The target is a bacterial hemerythrin-like domain-containing protein.

Target sequence: MEKFIWKEEYSVGIKEIDEQHKHFFEIANGTLDLTTKENLTKEETIKGLQELGDYAFYHLSTEEGYFDKFKYQDAPLHINAHNKYREAVNEYFARIDDENTDIKKLAEEMASYSGNWLLAHIVVVDKRYTKFFNEHGLN

Starting minibinder sequence: MSSEFIRDVRRRAEEIVAENADYDDLVKFFMDVVEESSDELNNPESIDRFDDMAFEVLARVRQ

Co-folded model of the target and the binder:
């Protein structure tokens, strides 16, 4: 199982956001590692899913807070990408209550989805705000 | 222009995948394309489509 490894070229030029991106990858990797354990309980797996979703939404809200604070003109495009991710995560959470759901497979799917989403999102969407945020004093 | 651009970039990404691509090589490819293509990635629709395409390709390679 390959981990999502932070690289310096993923930086968006804002220290707080870079640290959140690093932590987001760490939680996704931790969830993937969790799903390979032979003795993992359903409760431990659900807790891992919840931690990943909670941190992901916290991170998205941090960026959206800055979009609002500085009136970032491309915020609607960016928030649309965030909402598509939120919707996907909520669909994963809805499957937890289905008695037929393989919870380990669900957690693996959500963690993989999140890490791949975050990488594409950083590269294509997040990096677009660097100049604007730096010009407004956010570094 | 953006439809042709997205198709061309996807084709180039698929060639990288076919050449036994490592996930990191593909991420670097997409970063390079974004840096080189500000004229093509200049509106919400083209950016959204590129984002979706990049995510789809990255997710597939890691499977």
């Amino acid at each position: 199982m390959e981990k999502f490894i932070w690289k310096e070229e993923y930086s968006v030029g804002i220290k707080e956001i870079d640290e959140q991106h690093k932590h987001f990858f760490e939680i996704a990797n931790g969830t993937l590692d969790l799903t390979t354990k032979e003795n993992l309980t359903k409760e431990e797996t659900i807790k891992g899913l919840q931690e990943l979703g909670d941190y992901a939404f916290y991170h998205l809200s941090t960026e959206e807070g800055y979009f609002d604070k500085f009136k970032y003109q491309d915020a609607p495009l960016h928030i649309n990408a965030h909402n598509k991710y939120r919707e996907a995560v909520n669909e994963y959470f809805a499957r937890i209550d289905d008695e037929n759901t393989d919870i380990k497979k669900l957690a693996e799917e959500m963690a993989s989805y999140s890490g791949n989403w975050l990488l594409a999102h950083i590269v294509v969407v997040d990096k677009r705000y660097t100049k604007f945020f730096n010009e407004h004093g956010l570094n | 222009m953006s439809s042709e651009f997205i198709r061309d970039v996807r084709r180039r990404a698929e060639e990288i995948v076919a050449e036994n691509a490592d996930y990191d090589d593909l991420v670097k490819f997409f970063m390079d394309v974004v840096e080189e293509s500000s004229d093509e990635l200049n509106n919400p629709e083209s950016i959204d489509r590129f984002d979706d395409m990049a995510f789809e390709v990255l997710a597939r390679v890691r499977q």

All structures and binding outcomes here are computed predictions, not measurements.

If the binder undergoes D51E, its complex with the target is predicted to form more readily. Asp51, in the binder's third helix, rests against the target's Val124 and Val125. Glutamate keeps those contacts and also reaches target His121, packing against it and forming a hydrogen bond. The extra methylene probably brings the same negative charge within reach of a polar partner. This design becomes the parent, the best so far and the base for further mutations.

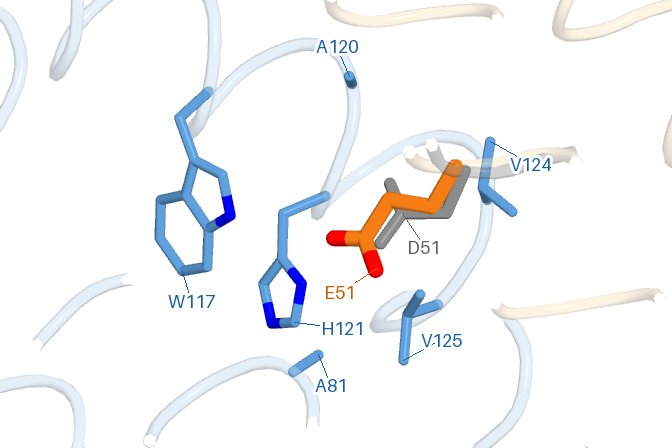
D51E, with the old side chain in gray, the new in orange, and target residues including His121, Val124 and Val125 in blue. Each close-up shows one of several predicted models, with close polar atoms joined by dashes; the description keeps to bonds found in a majority of the models.

V27A+L58F is a predicted improvement on the parent. In the binder's second helix, Ala27 still touches target Tyr10 as valine did. In the third, Phe58 extends leucine's contact with target Ala120 to Asn116 and Leu119. Among the shifts nearby, binder Asp24 trades its salt bridge with target Lys7 for a hydrogen bond to Tyr10, though it nears the like-charged Glu9, and binder Tyr23 gains contact with target Phe4. The ring may cover more surface while alanine lets its helix settle, but their contributions cannot be separated. Both mutations join the parent.

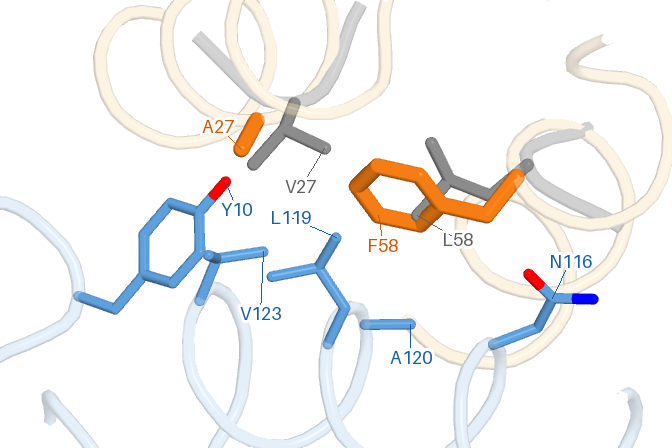
V27A+L58F beside target Tyr10, Asn116, Leu119, Ala120 and Val123.

Relative to the parent, K28Y+F50L is expected to make a poorer binder. Lys28, in the binder's second helix, forms a salt bridge with target Glu9, which tyrosine can only lean against. In the third helix, Leu50 meets target Val124 as phenylalanine did, while binder Val34 loses that contact. The lost charge pair or the thinner packing could be responsible, and neither mutation is kept.

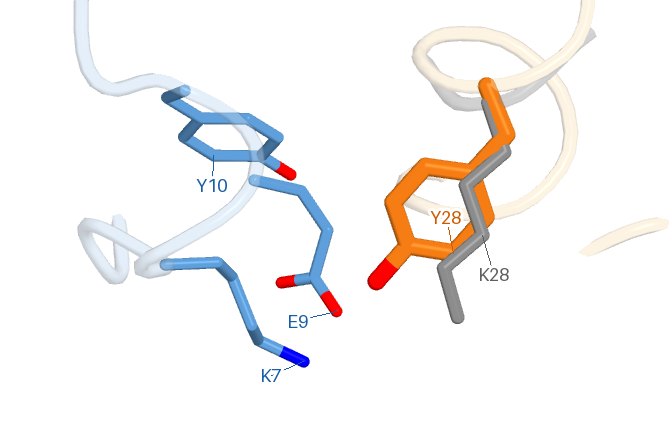
K28Y beside target Lys7, Glu9 and Tyr10.

With A59L, the modelled complex forms about as readily as the parent's. Ala59, late in the binder's third helix, only grazes target Asn116. Leucine makes fuller contact, but binder Glu51 loses its packing against target His121. A hydrophobic group may gain little from a polar amide, and the parent keeps alanine.

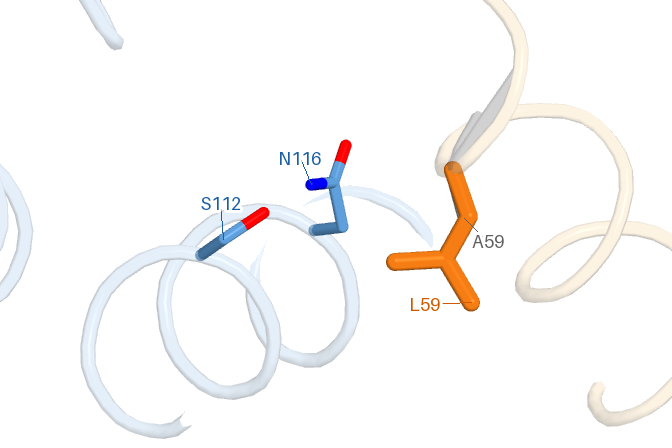
A59L beside target Ser112 and Asn116.

For K28H+E51K, the prediction is a severe impairment. This design cannot be placed reliably on the target, so its contacts are unknown. Mostly neutral histidine would likely weaken the salt bridge to target Glu9, and lysine reverses the charge facing target His121. Either could matter, and both are dropped.

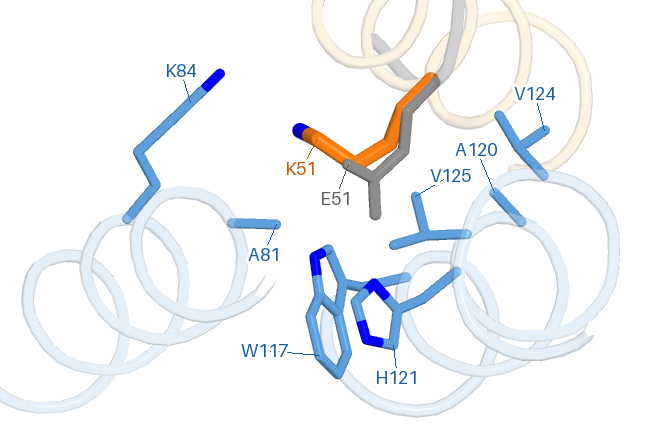
E51K laid onto the parent's pose, near target Lys84, His121, Val124 and Val125.

Compared with the parent, I47V gives a roughly equivalent binder in the prediction. Ile47, in the binder's third helix, lies against target Leu77 and Arg128, and valine touches both too. Both side chains branch close to the backbone, and isoleucine's extra carbon appears dispensable. With no gain, Ile47 stays.

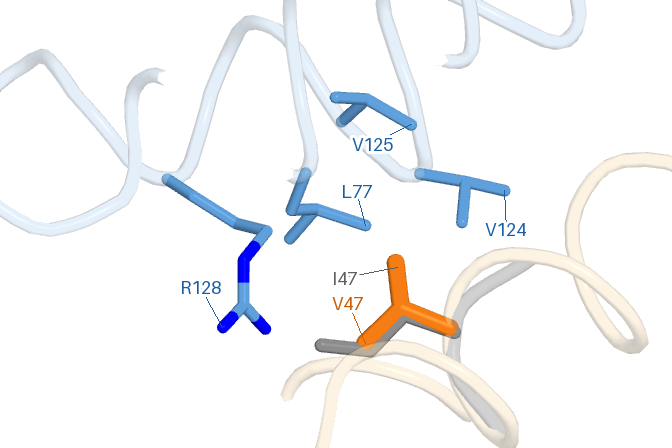
I47V among target Leu77, Val124, Val125 and Arg128.

If the binder takes on D48A+R62S, the complex is expected to form about as readily as before. Alanine removes the salt bridge from Asp48, in the binder's third helix, to target Lys84. In the binder's tail, Ser62 makes a hydrogen bond to target Lys3, where arginine had no lasting partner. The effects may cancel or may both be small. The parent is unchanged.

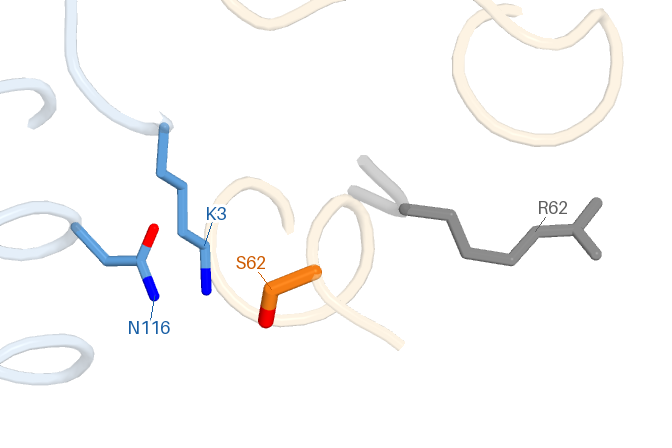
R62S beside target Lys3 and Asn116.

K28R is computed to be a wash. Arginine preserves the binder's salt bridge with target Glu9 and adds some packing against it. This suggests that the positive charge matters more than the shape carrying it. The parent retains Lys28.

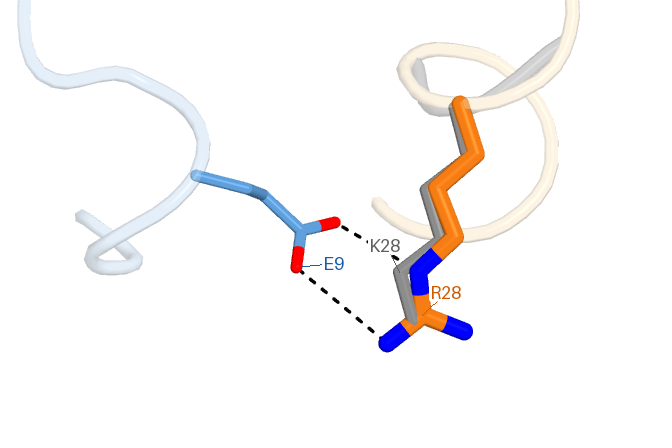
K28R beside target Glu9.

Against the parent, A27I+A54G yields a far poorer predicted binder. No dependable bound structure emerges, so any explanation rests on the parent, where binder Ala27 sits against target Tyr10 and binder Ala54 brushes target Ala120 and Val124. Isoleucine might crowd the first site, and flexible glycine might destabilize the third helix. Neither is carried forward.

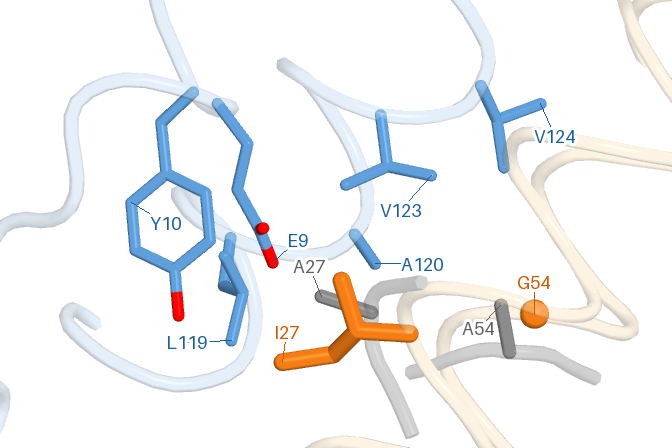
A27I+A54G with target residues including Tyr10, Ala120 and Val124.

When the binder carries P44A, the complex is predicted to form about as easily. Pro44, at the start of the binder's third helix, rests on target Leu77, which alanine scarcely reaches. That contact seems to contribute little, and the parent keeps proline.

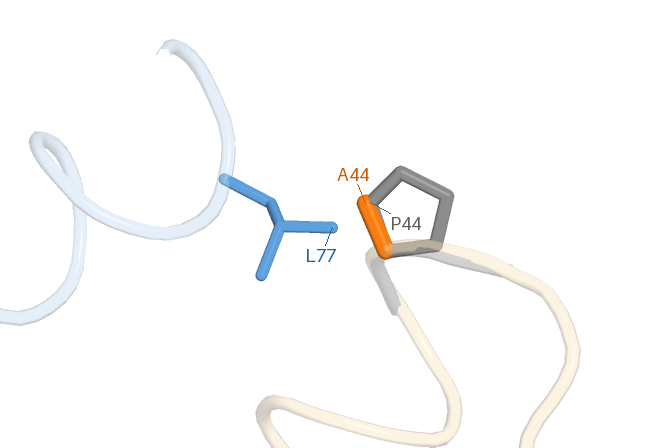
P44A beside target Leu77.

D48E+A59F is a predicted impairment. Binder Glu48 keeps aspartate's salt bridge to target Lys84, and binder Phe59 spreads over target Ser112 and Asn116, the latter of which alanine only skimmed. However, binder Glu51 stops packing against target His121, and binder Asp22 approaches the like-charged target Glu2. A bulky addition may disturb contacts elsewhere, although neither mutation can be blamed alone. Both are set aside.

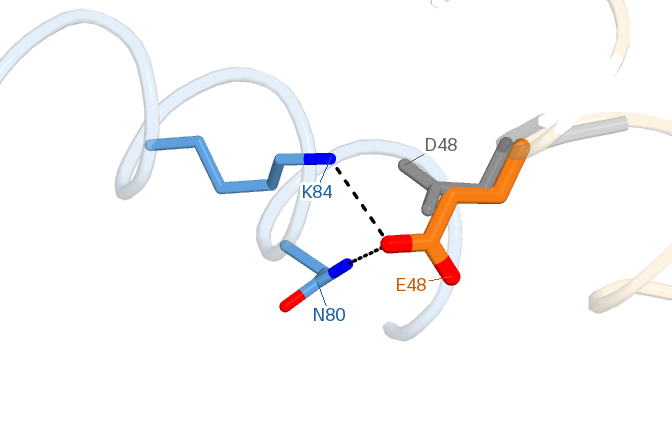
D48E beside target Asn80 and Lys84.

Relative to the parent, K28Y alone is modelled as a weaker binder. The salt bridge to target Glu9 gives way to simple packing, and no other contact changes. Together with the tolerated arginine, this points to a preference for positive charge at binder position 28. It also shows that the earlier K28Y+F50L result need not be due to F50L. Lys28 stays.

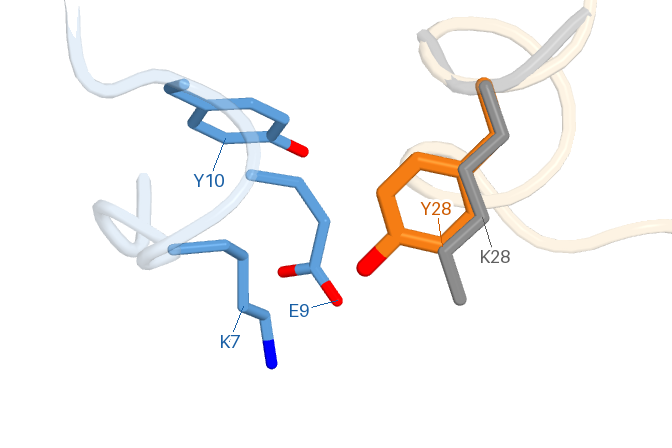
K28Y with target Lys7, Glu9 and Tyr10.

If the binder undergoes E51R, the complex is expected to form far less readily. Arginine still lies against target Val124 and Val125 and adds Ala120, but it loses the hydrogen bond and packing with His121. It also puts positive charge near target Lys84, whose salt bridge with binder Asp52 disappears. Repulsion and the lost polar contacts plausibly explain the drop, and the parent keeps Glu51.

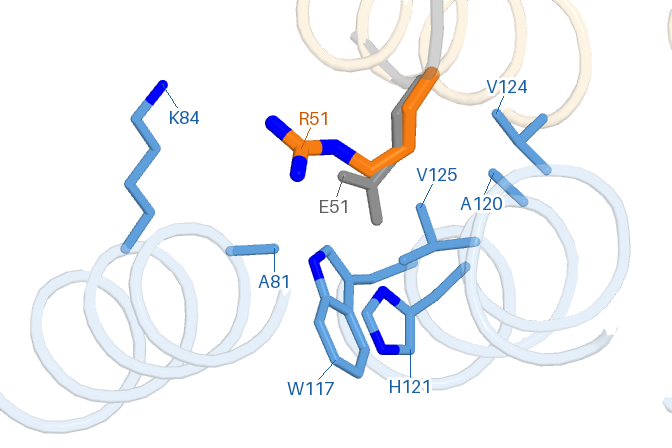
E51R among target Lys84, Ala120, His121, Val124 and Val125.

For I47M, the computed result is a large impairment. Methionine keeps isoleucine's contacts with target Leu77 and Arg128 and adds Val125. Meanwhile, packing is lost between binder Val34 and target Val124, and between binder Glu51 and target His121. Since the shorter valine is tolerated, the long, unbranched chain may be displacing its neighbours, though the contacts hardly explain so large a loss. The mutation is discarded.

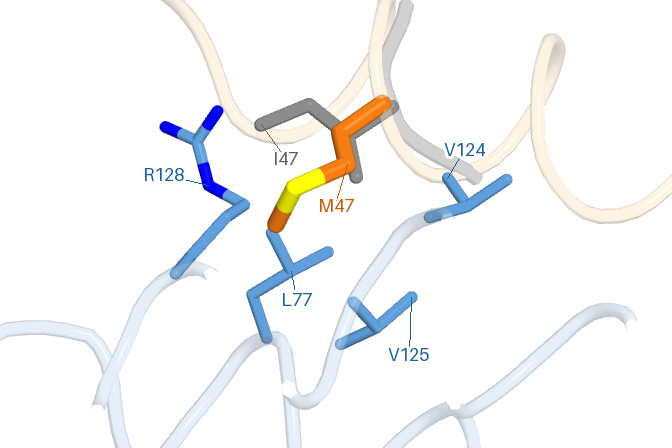
I47M among target Leu77, Val124, Val125 and Arg128.

Compared with the parent, A27L is predicted to make a much poorer binder. Leucine touches target Glu9 and Val123 as well as alanine's partner, Tyr10. Yet binder Tyr23 loses target Phe4, and binder Asp24 gives up its hydrogen bond to target Tyr10 and returns to the Lys7 salt bridge. This reverses several shifts that came with V27A+L58F, suggesting that bulk here keeps the second helix from seating closely. Ala27 remains.

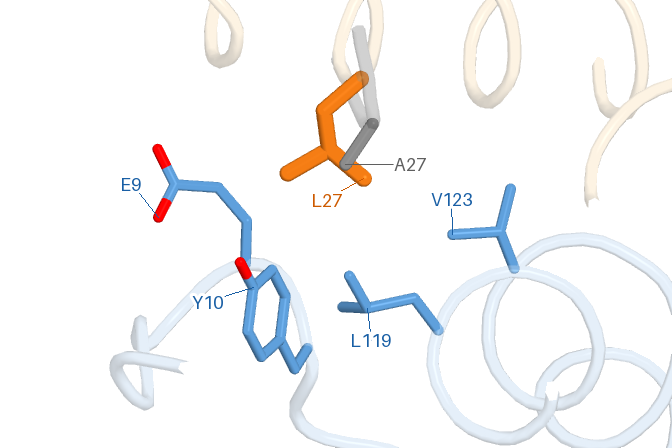
A27L among target Glu9, Tyr10, Leu119 and Val123.

With F30Y+E51Q, the modelled complex forms much less readily. Position 30, in the binder's second helix, only skims target Val123 with either ring. Binder Gln51 keeps glutamate's hydrogen bond to target His121 and its packing against His121, Val124 and Val125. The contacts therefore do not explain the result. The missing negative charge may matter, or the new hydroxyl may disturb the binder's own core. Neither mutation is adopted.

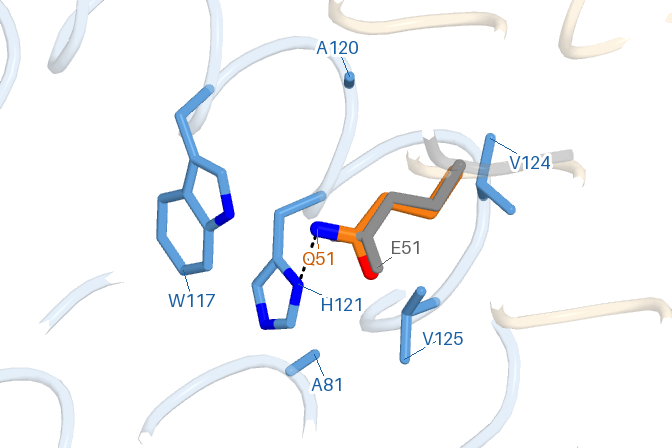
E51Q with target residues including His121, Val124 and Val125.

The best design overall carries V27A+D51E+L58F. It is predicted to bind better than the starting design, and its interface is modelled with confidence.

Final sequence: MSSEFIRDVRRRAEEIVAENADYDDLAKFFMDVVEESSDELNNPESIDRFEDMAFEVFARVRQ

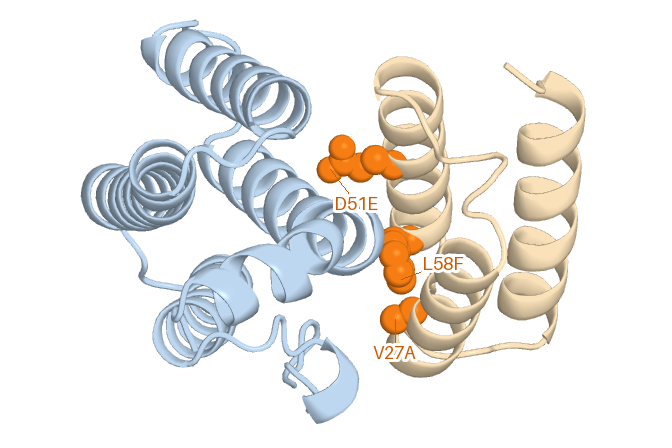
The final complex, with the target in pale blue, the binder in pale orange, and the side chains of V27A+D51E+L58F as orange spheres.

The predictions favor a binder that covers the target's hydrophobic stretch from Leu119 to Val125 while satisfying the polar groups in and around it. On the binder's third helix, the clearest preference is glutamate at position 51, long enough to hydrogen-bond to target His121. Position 47 suits a compact, branched isoleucine or valine against target Leu77 and Arg128. Phenylalanine at 58, covering target Asn116, Leu119 and Ala120, is favored in combination with alanine at 27. On the second helix, the predictions favor keeping position 27 small against target Tyr10, with lysine or arginine at 28 to pair with target Glu9.

Binder positions 44, 48, 59 and 62 accept some substitutions without predicted gain. The changes to avoid are positive charge at 51, methionine at 47, leucine-sized bulk at 27 and tyrosine in place of the charge at 28. Glutamine at 51, tyrosine at 30, glycine at 54 and phenylalanine at 59 also deserve caution, though each appears only alongside another mutation. In these models, the extra contacts of a larger side chain tend not to help when they come at the expense of those with the target's Tyr10 or His121.